The surface this nanobody covered in the models was mostly helical: a helix near the start of the target chain, the short loop after it, and parts of several later helices, with charged side chains lying among aromatic and aliphatic ones. The target was an AraC/XylS-type helix-turn-helix domain protein from Pseudomonas syringae group genomosp. 3. All the structures here were computed, and each outcome rests on a prediction about the interface rather than a measured affinity.

Target sequence: MTRDGYRDKGIVRAIEWLKLHYDEPLHVAQLAQLSGMASSTLHHNFRKLTGTSPVQYQKSLRLQAARSLMLTERVDVNTAALRVGYESVAQFGREYARRFGAPPSRDIRYARETGGRRD

Starting nanobody (VHH): QVQLQESGGGLVQSGGSLRLSCAASRNIPGLNIKGWYRQAPGNQRELVASILSDGFAVYVDSVKGRFTISRDIAENTVYLQMNSLNPEDTAVYYCKGLLDTPRILEVYWGKGTQVTVSS

This is the structural model for those sequences.
Amino acid sequence: MTRDGYRDKGIVRAIEWLKLHYDEPLHVAQLAQLSGMASSTLHHNFRKLTGTSPVQYQKSLRLQAARSLMLTERVDVNTAALRVGYESVAQFGREYARRFGAPPSRDIRYARETGGRRD
Amino acid sequence: QVQLQESGGGLVQSGGSLRLSCAASRNIPGLNIKGWYRQAPGNQRELVASILSDGFAVYVDSVKGRFTISRDIAENTVYLQMNSLNPEDTAVYYCKGLLDTPRILEVYWGKGTQVTVSS
């Protein structure tokens, strides 16, 4: 196995961990340990493979999961935010809008009114 | 509705063993059971063990060497072998699953099974 193969395996493991634990606080030291890397090396290699940082990757996972909860399970905005790990609904709303182009209530109303015809 | 179902809990004397298992109520493509958590009265739910797709397992320090997480991929069932139990292991044990598809990322929890360790 090449050096890149070992590095990629560690980052793949880190991604899987983030997916399983997106709703929990992120502990970068733990993520680095399970990836077999120091924290600075983890950040460098994670960005090289994914284009972003572990923290931003987790944020993206949380926002995606929250949108799915609201669309498929009709969970309200406040409940979705808390369930995916946000401590502030206001912060959730701002980050959601930045990611999806509209605040949660507007985005979900549009999706329901169009019957999901976004793509 | 999909539910995760734990089994194997019960009352056991200190030094004894139990084997927990967890399975989904029906098979859903993309749903994988990945971890065990526990909650003692008055405490927050804590991770006990996680197993990643490559077989890498993570344990909380207090159970290392005593507990083993394992998986039967064909049956989509996850086990927790608990040896050398002590009263501090007394808790409700929950399994955690992750539904991970191109469109959906959702966490599923089991209903919990009581483990009681008497001295």

Numbering runs straight along each chain, with no antibody scheme applied. At the start, the binder's CDR2 and nearby framework lay against target R13, E16, W17 and H21, while CDR3 reached from target K19 through E24 and across to L61 and E73. A script chose the mutations, and each trial was built on and compared with the best design so far, which I'll call the parent.

Trial 1 was L to M at position 52, in CDR2. Following this mutation, the target was predicted to be bound about as well as by the parent. The leucine had rested against target R13 and E16, and methionine kept that arrangement while also reaching W17. Both side chains are nonpolar and similar in size, so either could plausibly cover the carbon-rich stems of those charged residues. The extra reach brought no clear benefit, and leucine stayed.

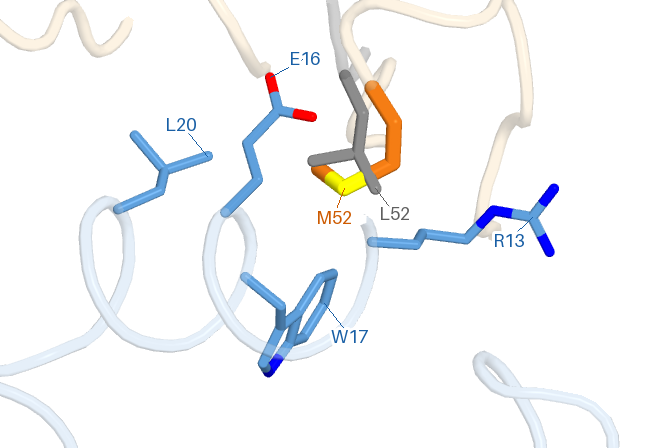
L to M at binder position 52 beside target R13, E16, W17 and L20, with the old side chain gray, the new one orange and target residues blue. These views use one predicted model apiece and draw its polar contacts as dashes; only those that persist from model to model count as bonds in the text.

When it came to trial 2, K to I at position 96 in CDR3, predicted binding got far worse. The lysine had donated a hydrogen bond to the backbone of target L20 and formed salt bridges with D23 and E24. With isoleucine, the binder could no longer be placed reliably on the target. A short, branched hydrocarbon can neither donate a hydrogen bond nor balance an acidic loop, which suggests that the lysine was an anchor. It was retained.

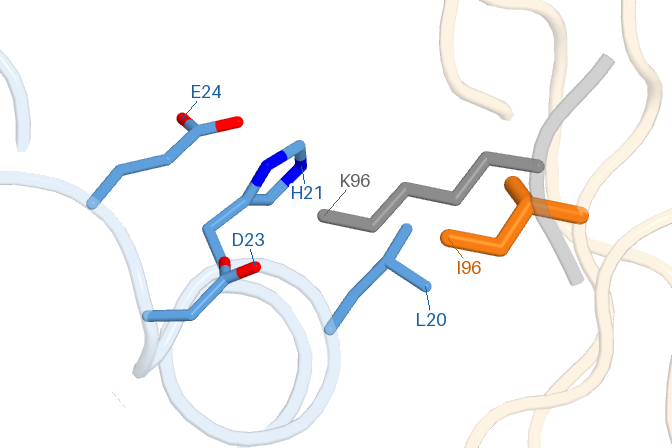
K to I at binder position 96, with target L20, H21, D23 and E24.

Trial 3 combined L to V at position 52 with L to Q at position 98 in CDR3, and what happened to predicted binding was that it went down. Valine still touched target R13 and E16. Glutamine kept the old leucine's contact with target K19 and L20 and added a hydrogen bond to the K19 backbone. The contacts alone don't explain the loss. Valine may have filled its space less well, or the polar amide may have cost more to bury than it repaid, but the two effects couldn't be separated. Neither mutation was kept.

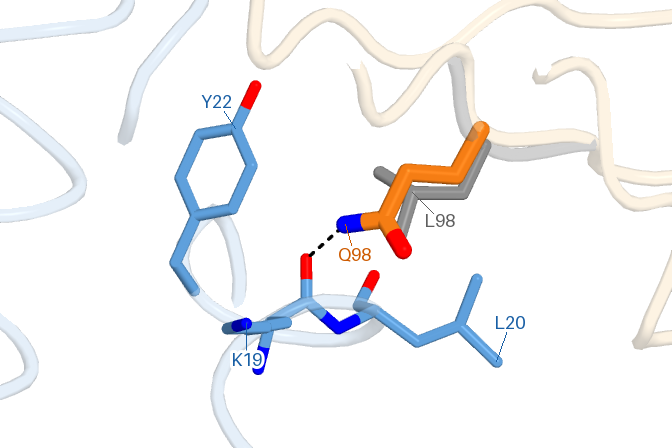
L to Q at binder position 98, with target K19, L20 and Y22.

Trial 4 made D to N at position 54 and F to W at position 56, both in CDR2, and predicted affinity turned out lower. The aspartate had formed a salt bridge with target R13, whereas neutral asparagine found no stable partner. The phenylalanine had lain against both R13 and target L34, but the larger tryptophan met only R13. Either loss could have mattered, and the parent went on unchanged.

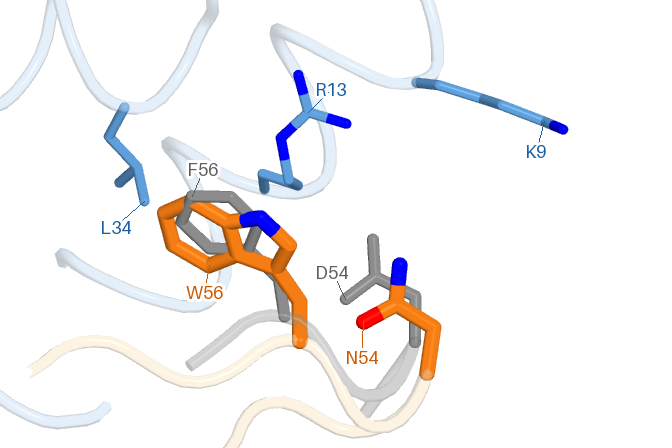
F to W at binder position 56 and D to N at position 54, with target K9, R13 and L34.

Following K to R at position 34 in CDR1, which was trial 5, the target was expected to be bound better than by the parent. Arginine did what lysine had done, pairing with target E16 and leaning against L20. Its broad, flat charged group may have fitted that spot more comfortably, though the unchanged contacts don't establish a reason. This design became the parent.

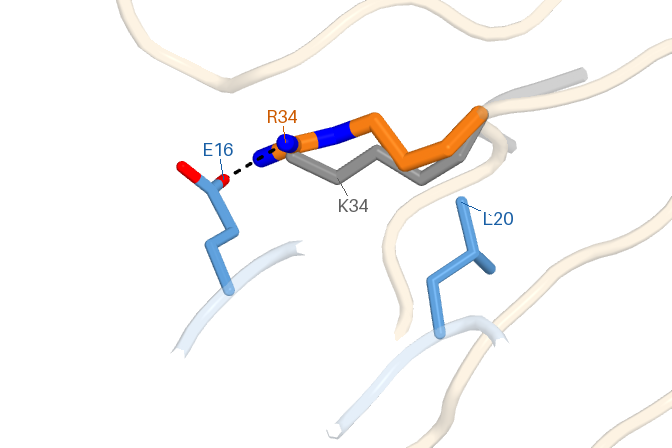
K to R at binder position 34, with target E16 and L20.

As for trial 6, L to F at position 105 in CDR3, modelled binding stayed about where it was. The leucine had touched target Y22 and L61. The phenyl ring extended that to K19, Q64 and A65, and the residue's backbone made a hydrogen bond to target S68. Next door, binder E106 gained a hydrogen bond to the backbone of target L69. There was evidently room for a ring, but the wider contact did not amount to an advantage, and the mutation was not carried forward.

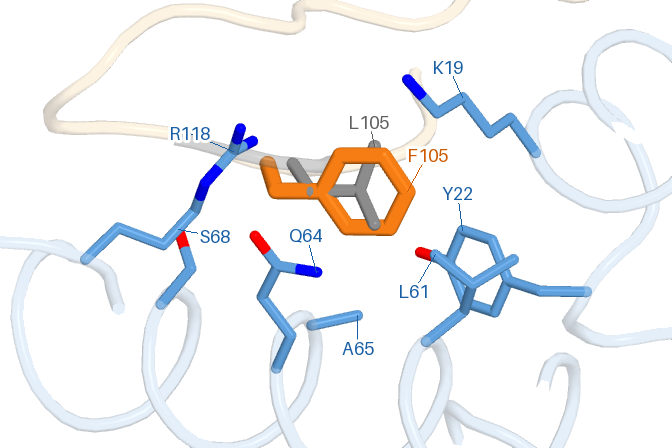
L to F at binder position 105, with target K19, Y22, L61, Q64, A65, S68 and R118.

With trial 7, L to M at position 105, predicted binding stayed put. Methionine held on to target L61 and gave up the leucine's contact with Y22. Since leucine, phenylalanine and methionine all reached L61 and fared alike, the site seemed to accept a nonpolar side chain without being particular about its shape. The parent kept its leucine.

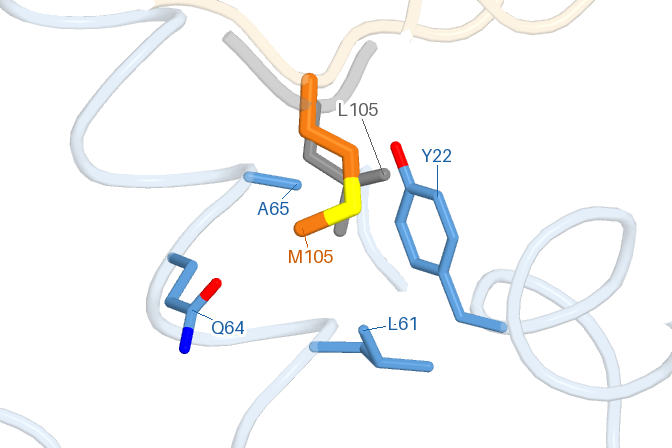
L to M at binder position 105, with target Y22, L61, Q64 and A65.

Computed affinity following trial 8, S to N at position 53 plus V to L at position 58, turned out lower. Both sites are in CDR2. The serine had hydrogen bonded to target E16 through its backbone and its hydroxyl, and asparagine preserved only the backbone bond. Leucine kept the valine's contact with target W17 and reached L34 as well. Losing a short, well-placed hydroxyl is a reasonable explanation, but crowding by the leucine couldn't be excluded. Both mutations were dropped.

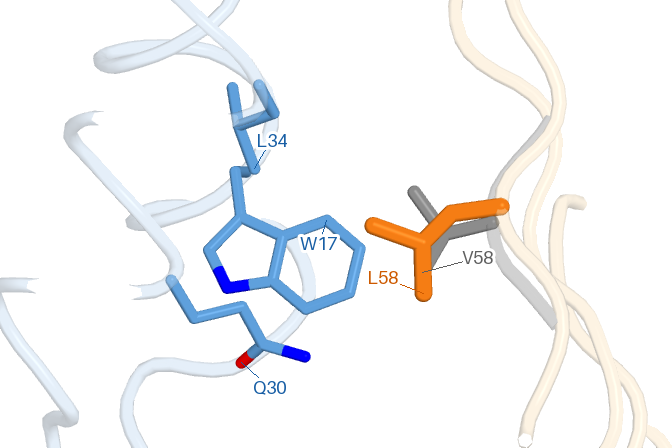
V to L at binder position 58, with target W17, Q30 and L34.

Following trial 9, I to T at position 104 in CDR3, the target was predicted to be held about as well as by the parent. Isoleucine had only grazed target S68, and threonine's hydroxyl made a hydrogen bond to it. Binder L105 also gained a backbone hydrogen bond to target Y22, and binder E106 a salt bridge with target R83. Such polar contacts may do little more than replace bonds to water, which would account for the even result. Isoleucine remained.

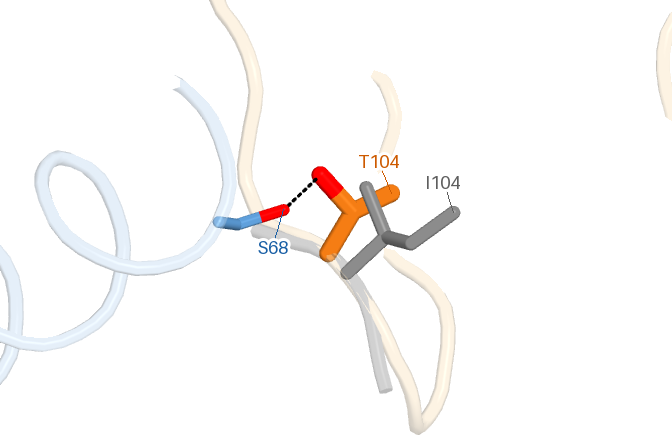
I to T at binder position 104, with target S68.

Now, when it came to trial 10, L to R at position 52, predicted binding got much worse. In this parent the leucine sat against target R13, E16 and W17, and with arginine no dependable binding arrangement emerged. Although E16 offered an opposite charge, the mutation put a long, positive side chain beside R13, in a space that had accepted leucine and methionine. Repulsion and crowding were both plausible causes, and the mutation was discarded.

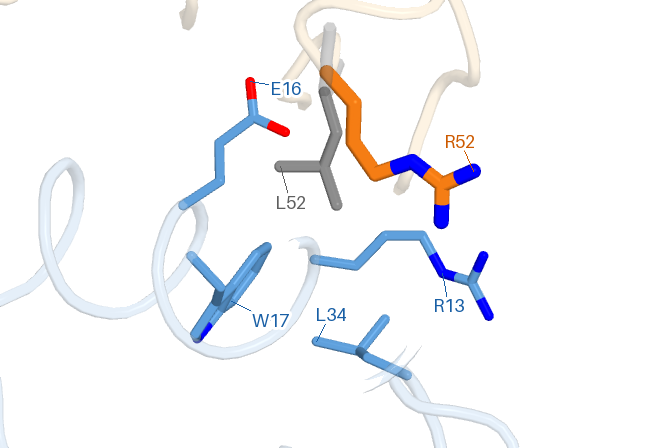
L to R at binder position 52, with target R13, E16, W17 and L34.

Trial 11 paired D to N at position 54 with D to Y at position 100 in CDR3, and what happened to predicted binding was that it fell steeply. The aspartates had formed salt bridges with target R13 and K19, respectively. The variant removed both negative charges, added a bulky ring, and could not be positioned on the target with any certainty. This trial alone couldn't divide the damage between the mutations, and neither was kept.

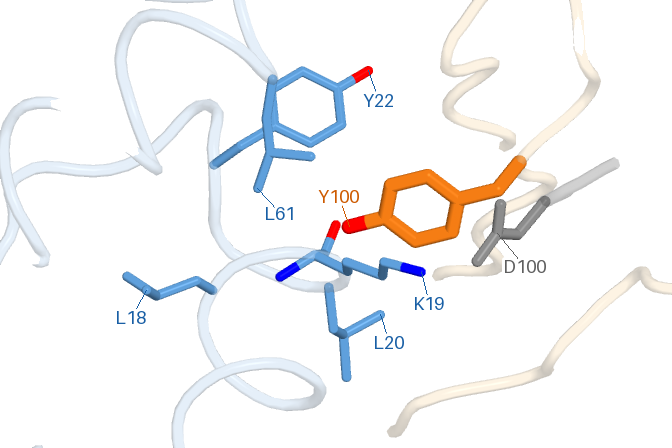
D to Y at binder position 100, with the variant laid onto the parent's pose beside target L18, K19, L20, Y22 and L61.

Trial 12 was D to N at position 54 by itself, and modelled affinity turned out lower. The salt bridge with target R13 dwindled to a glancing touch. Asparagine is nearly the same shape as aspartate, so this pointed to the charge as the useful feature. The mutation could have accounted for the loss in trial 4, while the steeper fall in trial 11 suggested that tyrosine at position 100 had done additional harm. The aspartate stayed.

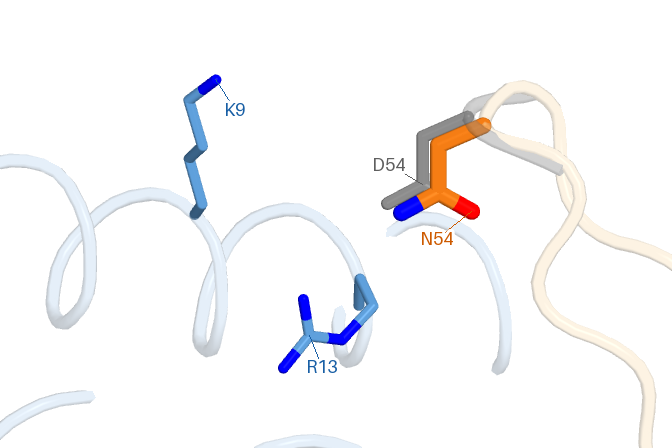
D to N at binder position 54, with target K9 and R13.

Following trial 13, S to D at position 50 and L to D at position 52, both in CDR2, the target was predicted to be bound far worse than by the parent. D50 kept the serine's contact with target W17 and its hydrogen bond to H21. D52 exchanged the leucine's nonpolar contacts for a salt bridge with target R13, but it also sat close to the like charge of E16, and binder D54 lost its own bridge to R13. The new pairing thus seemed to displace an existing one while crowding acids together. The share due to each mutation was unknown, and both were rejected.

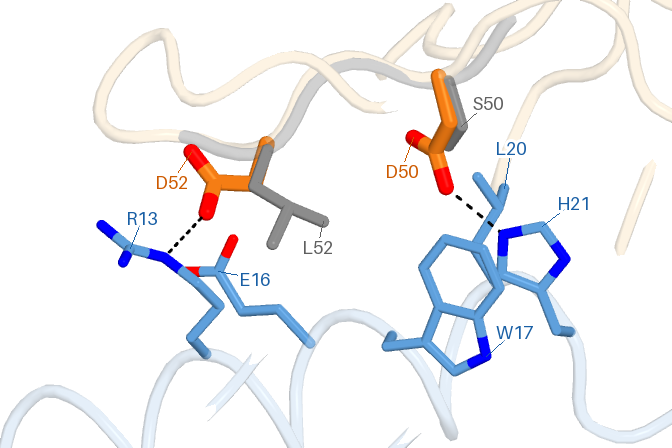
L to D at binder position 52 and S to D at position 50, with target R13, E16, W17, L20 and H21.

When it came to trial 14, R to G at position 34 with F to Y at position 56, predicted binding got better. Glycine gave up the arginine's salt bridge with target E16 and hardly reached L20, while tyrosine lay against target R13 and L34 just as phenylalanine had. Farther away, binder D100 gained a salt bridge with target R118, T101 a backbone hydrogen bond to R118, and L105 a contact with target A65. Removing a large side chain may have let CDR3 settle differently, but neither mutation was tested alone to earn the credit. Whatever had favored arginine over lysine, the bridge from position 34 was dispensable in this combination. Both mutations went into the new parent.

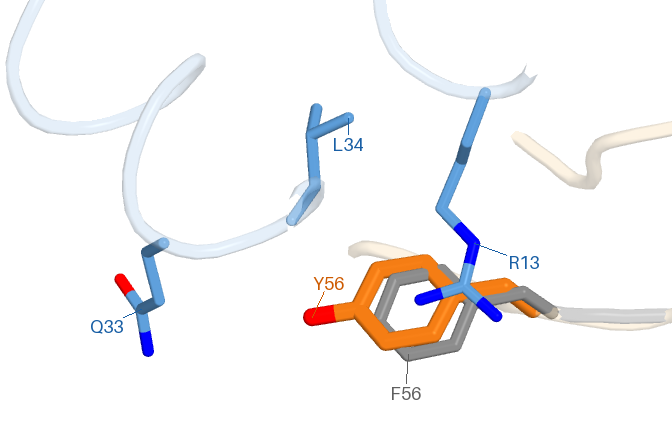
F to Y at binder position 56, with target R13, Q33 and L34.

Trial 15 tried L to F at position 105 on this parent, and predicted binding stayed roughly put. The leucine here touched target L61, A65 and R118, with a backbone hydrogen bond to S68. Phenylalanine kept all but R118 and added K19, Y22 and Q64, while binder D100 lost its salt bridge to R118. The gains and losses may have cancelled, and leucine was retained.

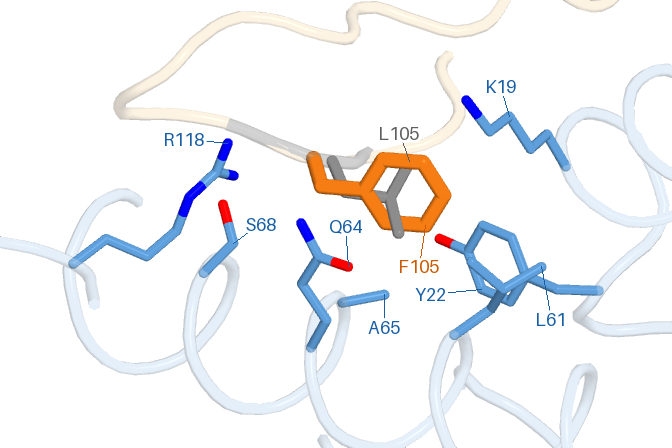
L to F at binder position 105, with target K19, Y22, L61, Q64, A65, S68 and R118.

Predicted affinity following trial 16, E to A at position 106 in CDR3, turned out higher. The glutamate had hydrogen bonded to target S68 and T72 and rested against L69, but its negative charge lay close to target E73. Alanine kept only the L69 contact. Around it, binder I104 settled against S68, and binder Y108 both touched E73 and hydrogen bonded to it. Relieving the repulsion was probably worth more than the lost hydrogen bonds, and this design became the parent.

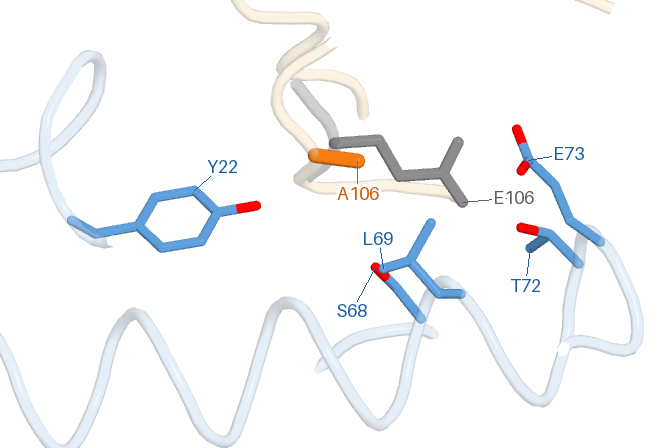
E to A at binder position 106, with target Y22, S68, L69, T72 and E73.

Following trial 17, D to E at position 100, the target was expected to be bound about as well as by the parent. Aspartate had bridged to both target K19 and R118. The longer glutamate lay along K19 and kept that salt bridge but not the one to R118, and binder L105 shifted from target A65 to Q64. Either acid seemed adequate as long as it paired with K19. Aspartate was left in place.

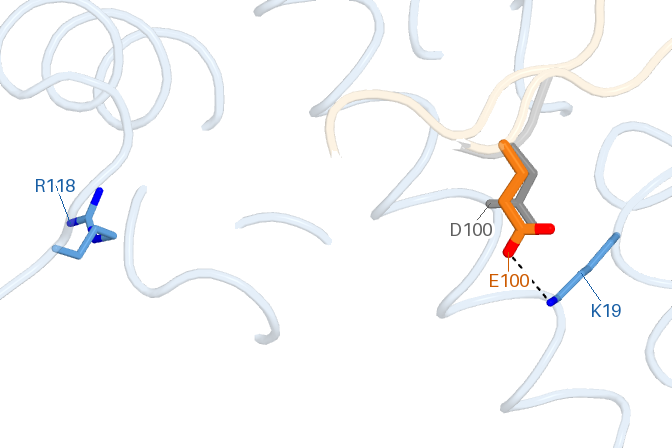
D to E at binder position 100, with target K19 and R118.

As for trial 18, S to K at position 50 with D to H at position 54, computed binding got far worse. The serine had nestled against target W17 and hydrogen bonded to H21, and the aspartate had paired with target R13. The variant yielded no trustworthy placement. Histidine removed a charge that trial 12 had suggested was useful, and lysine may have been too long for the serine's space, though their separate effects were unknown. Neither was adopted.

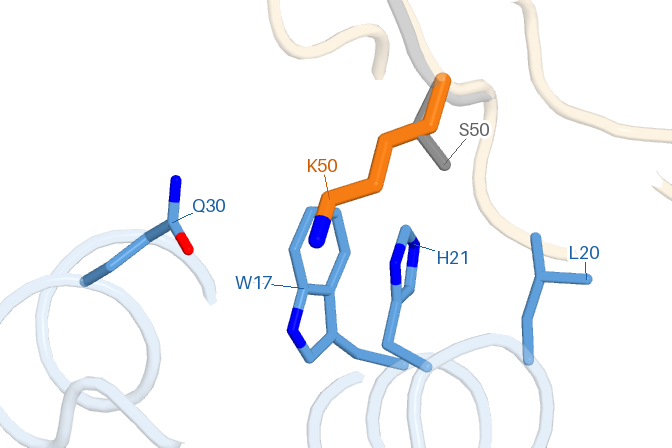
S to K at binder position 50, with the variant laid onto the parent's pose beside target W17, L20, H21 and Q30.

What happened to predicted binding in trial 19, T to W at position 101 in CDR3, was that it went down. The threonine's backbone had hydrogen bonded to target R118, whereas tryptophan made no lasting contact with the target. Binder I104 also came away from target S68, and A106 from target L69. The large ring appeared to disturb the loop without finding a surface of its own, so threonine stayed.

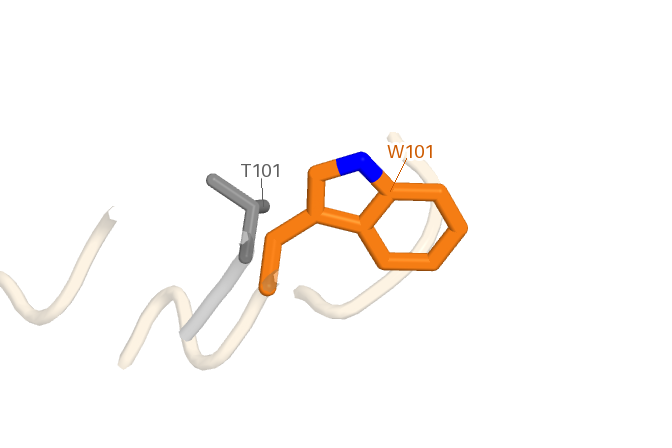
T to W at binder position 101, with no target residue near enough to be drawn.

The best design overall was the one from trial 16. It differed from the start by K to G at position 34 (by way of R), F to Y at position 56 and E to A at position 106. It was predicted to bind far better than the starting nanobody, and its interface was modelled with confidence.

Final nanobody: QVQLQESGGGLVQSGGSLRLSCAASRNIPGLNIGGWYRQAPGNQRELVASILSDGYAVYVDSVKGRFTISRDIAENTVYLQMNSLNPEDTAVYYCKGLLDTPRILAVYWGKGTQVTVSS

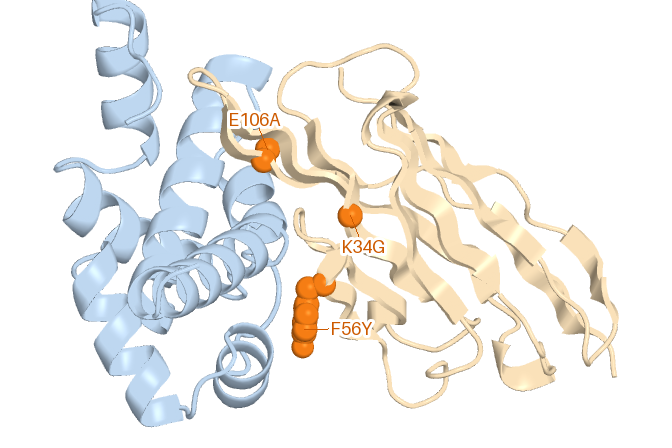
The whole final complex, with the target pale blue, the binder pale orange and the side chains that differ from the start shown as orange spheres.

Taken together, the predictions favored a few well-placed charges on the binder: lysine at position 96 for target D23, E24 and the L20 backbone, aspartate at 54 for target R13, and either acid at 100 for target K19. Along the target's early helix they favored leucine or methionine at 52 and an aromatic ring at 56, where tyrosine did well together with glycine at 34. Binder S50, S53, V58 and L98 were best left alone, although they were only ever changed in pairs with other mutations. Framework Y37 and L47, never varied, completed the cover over target W17, H21 and E24. On the later helices, the models favored a nonpolar residue at binder position 105 against target L61, and a small, neutral one at 106, with binder Y108 meeting target E73.

The things to avoid, by these predictions, were removing the charges at binder positions 54 and 96, putting a charge at 52, placing an acid beside target E73, and introducing large rings at 100 or 101. Added contacts alone often left predicted binding unchanged, so the better bet was to preserve the main charge pairs and relieve like-charge repulsion.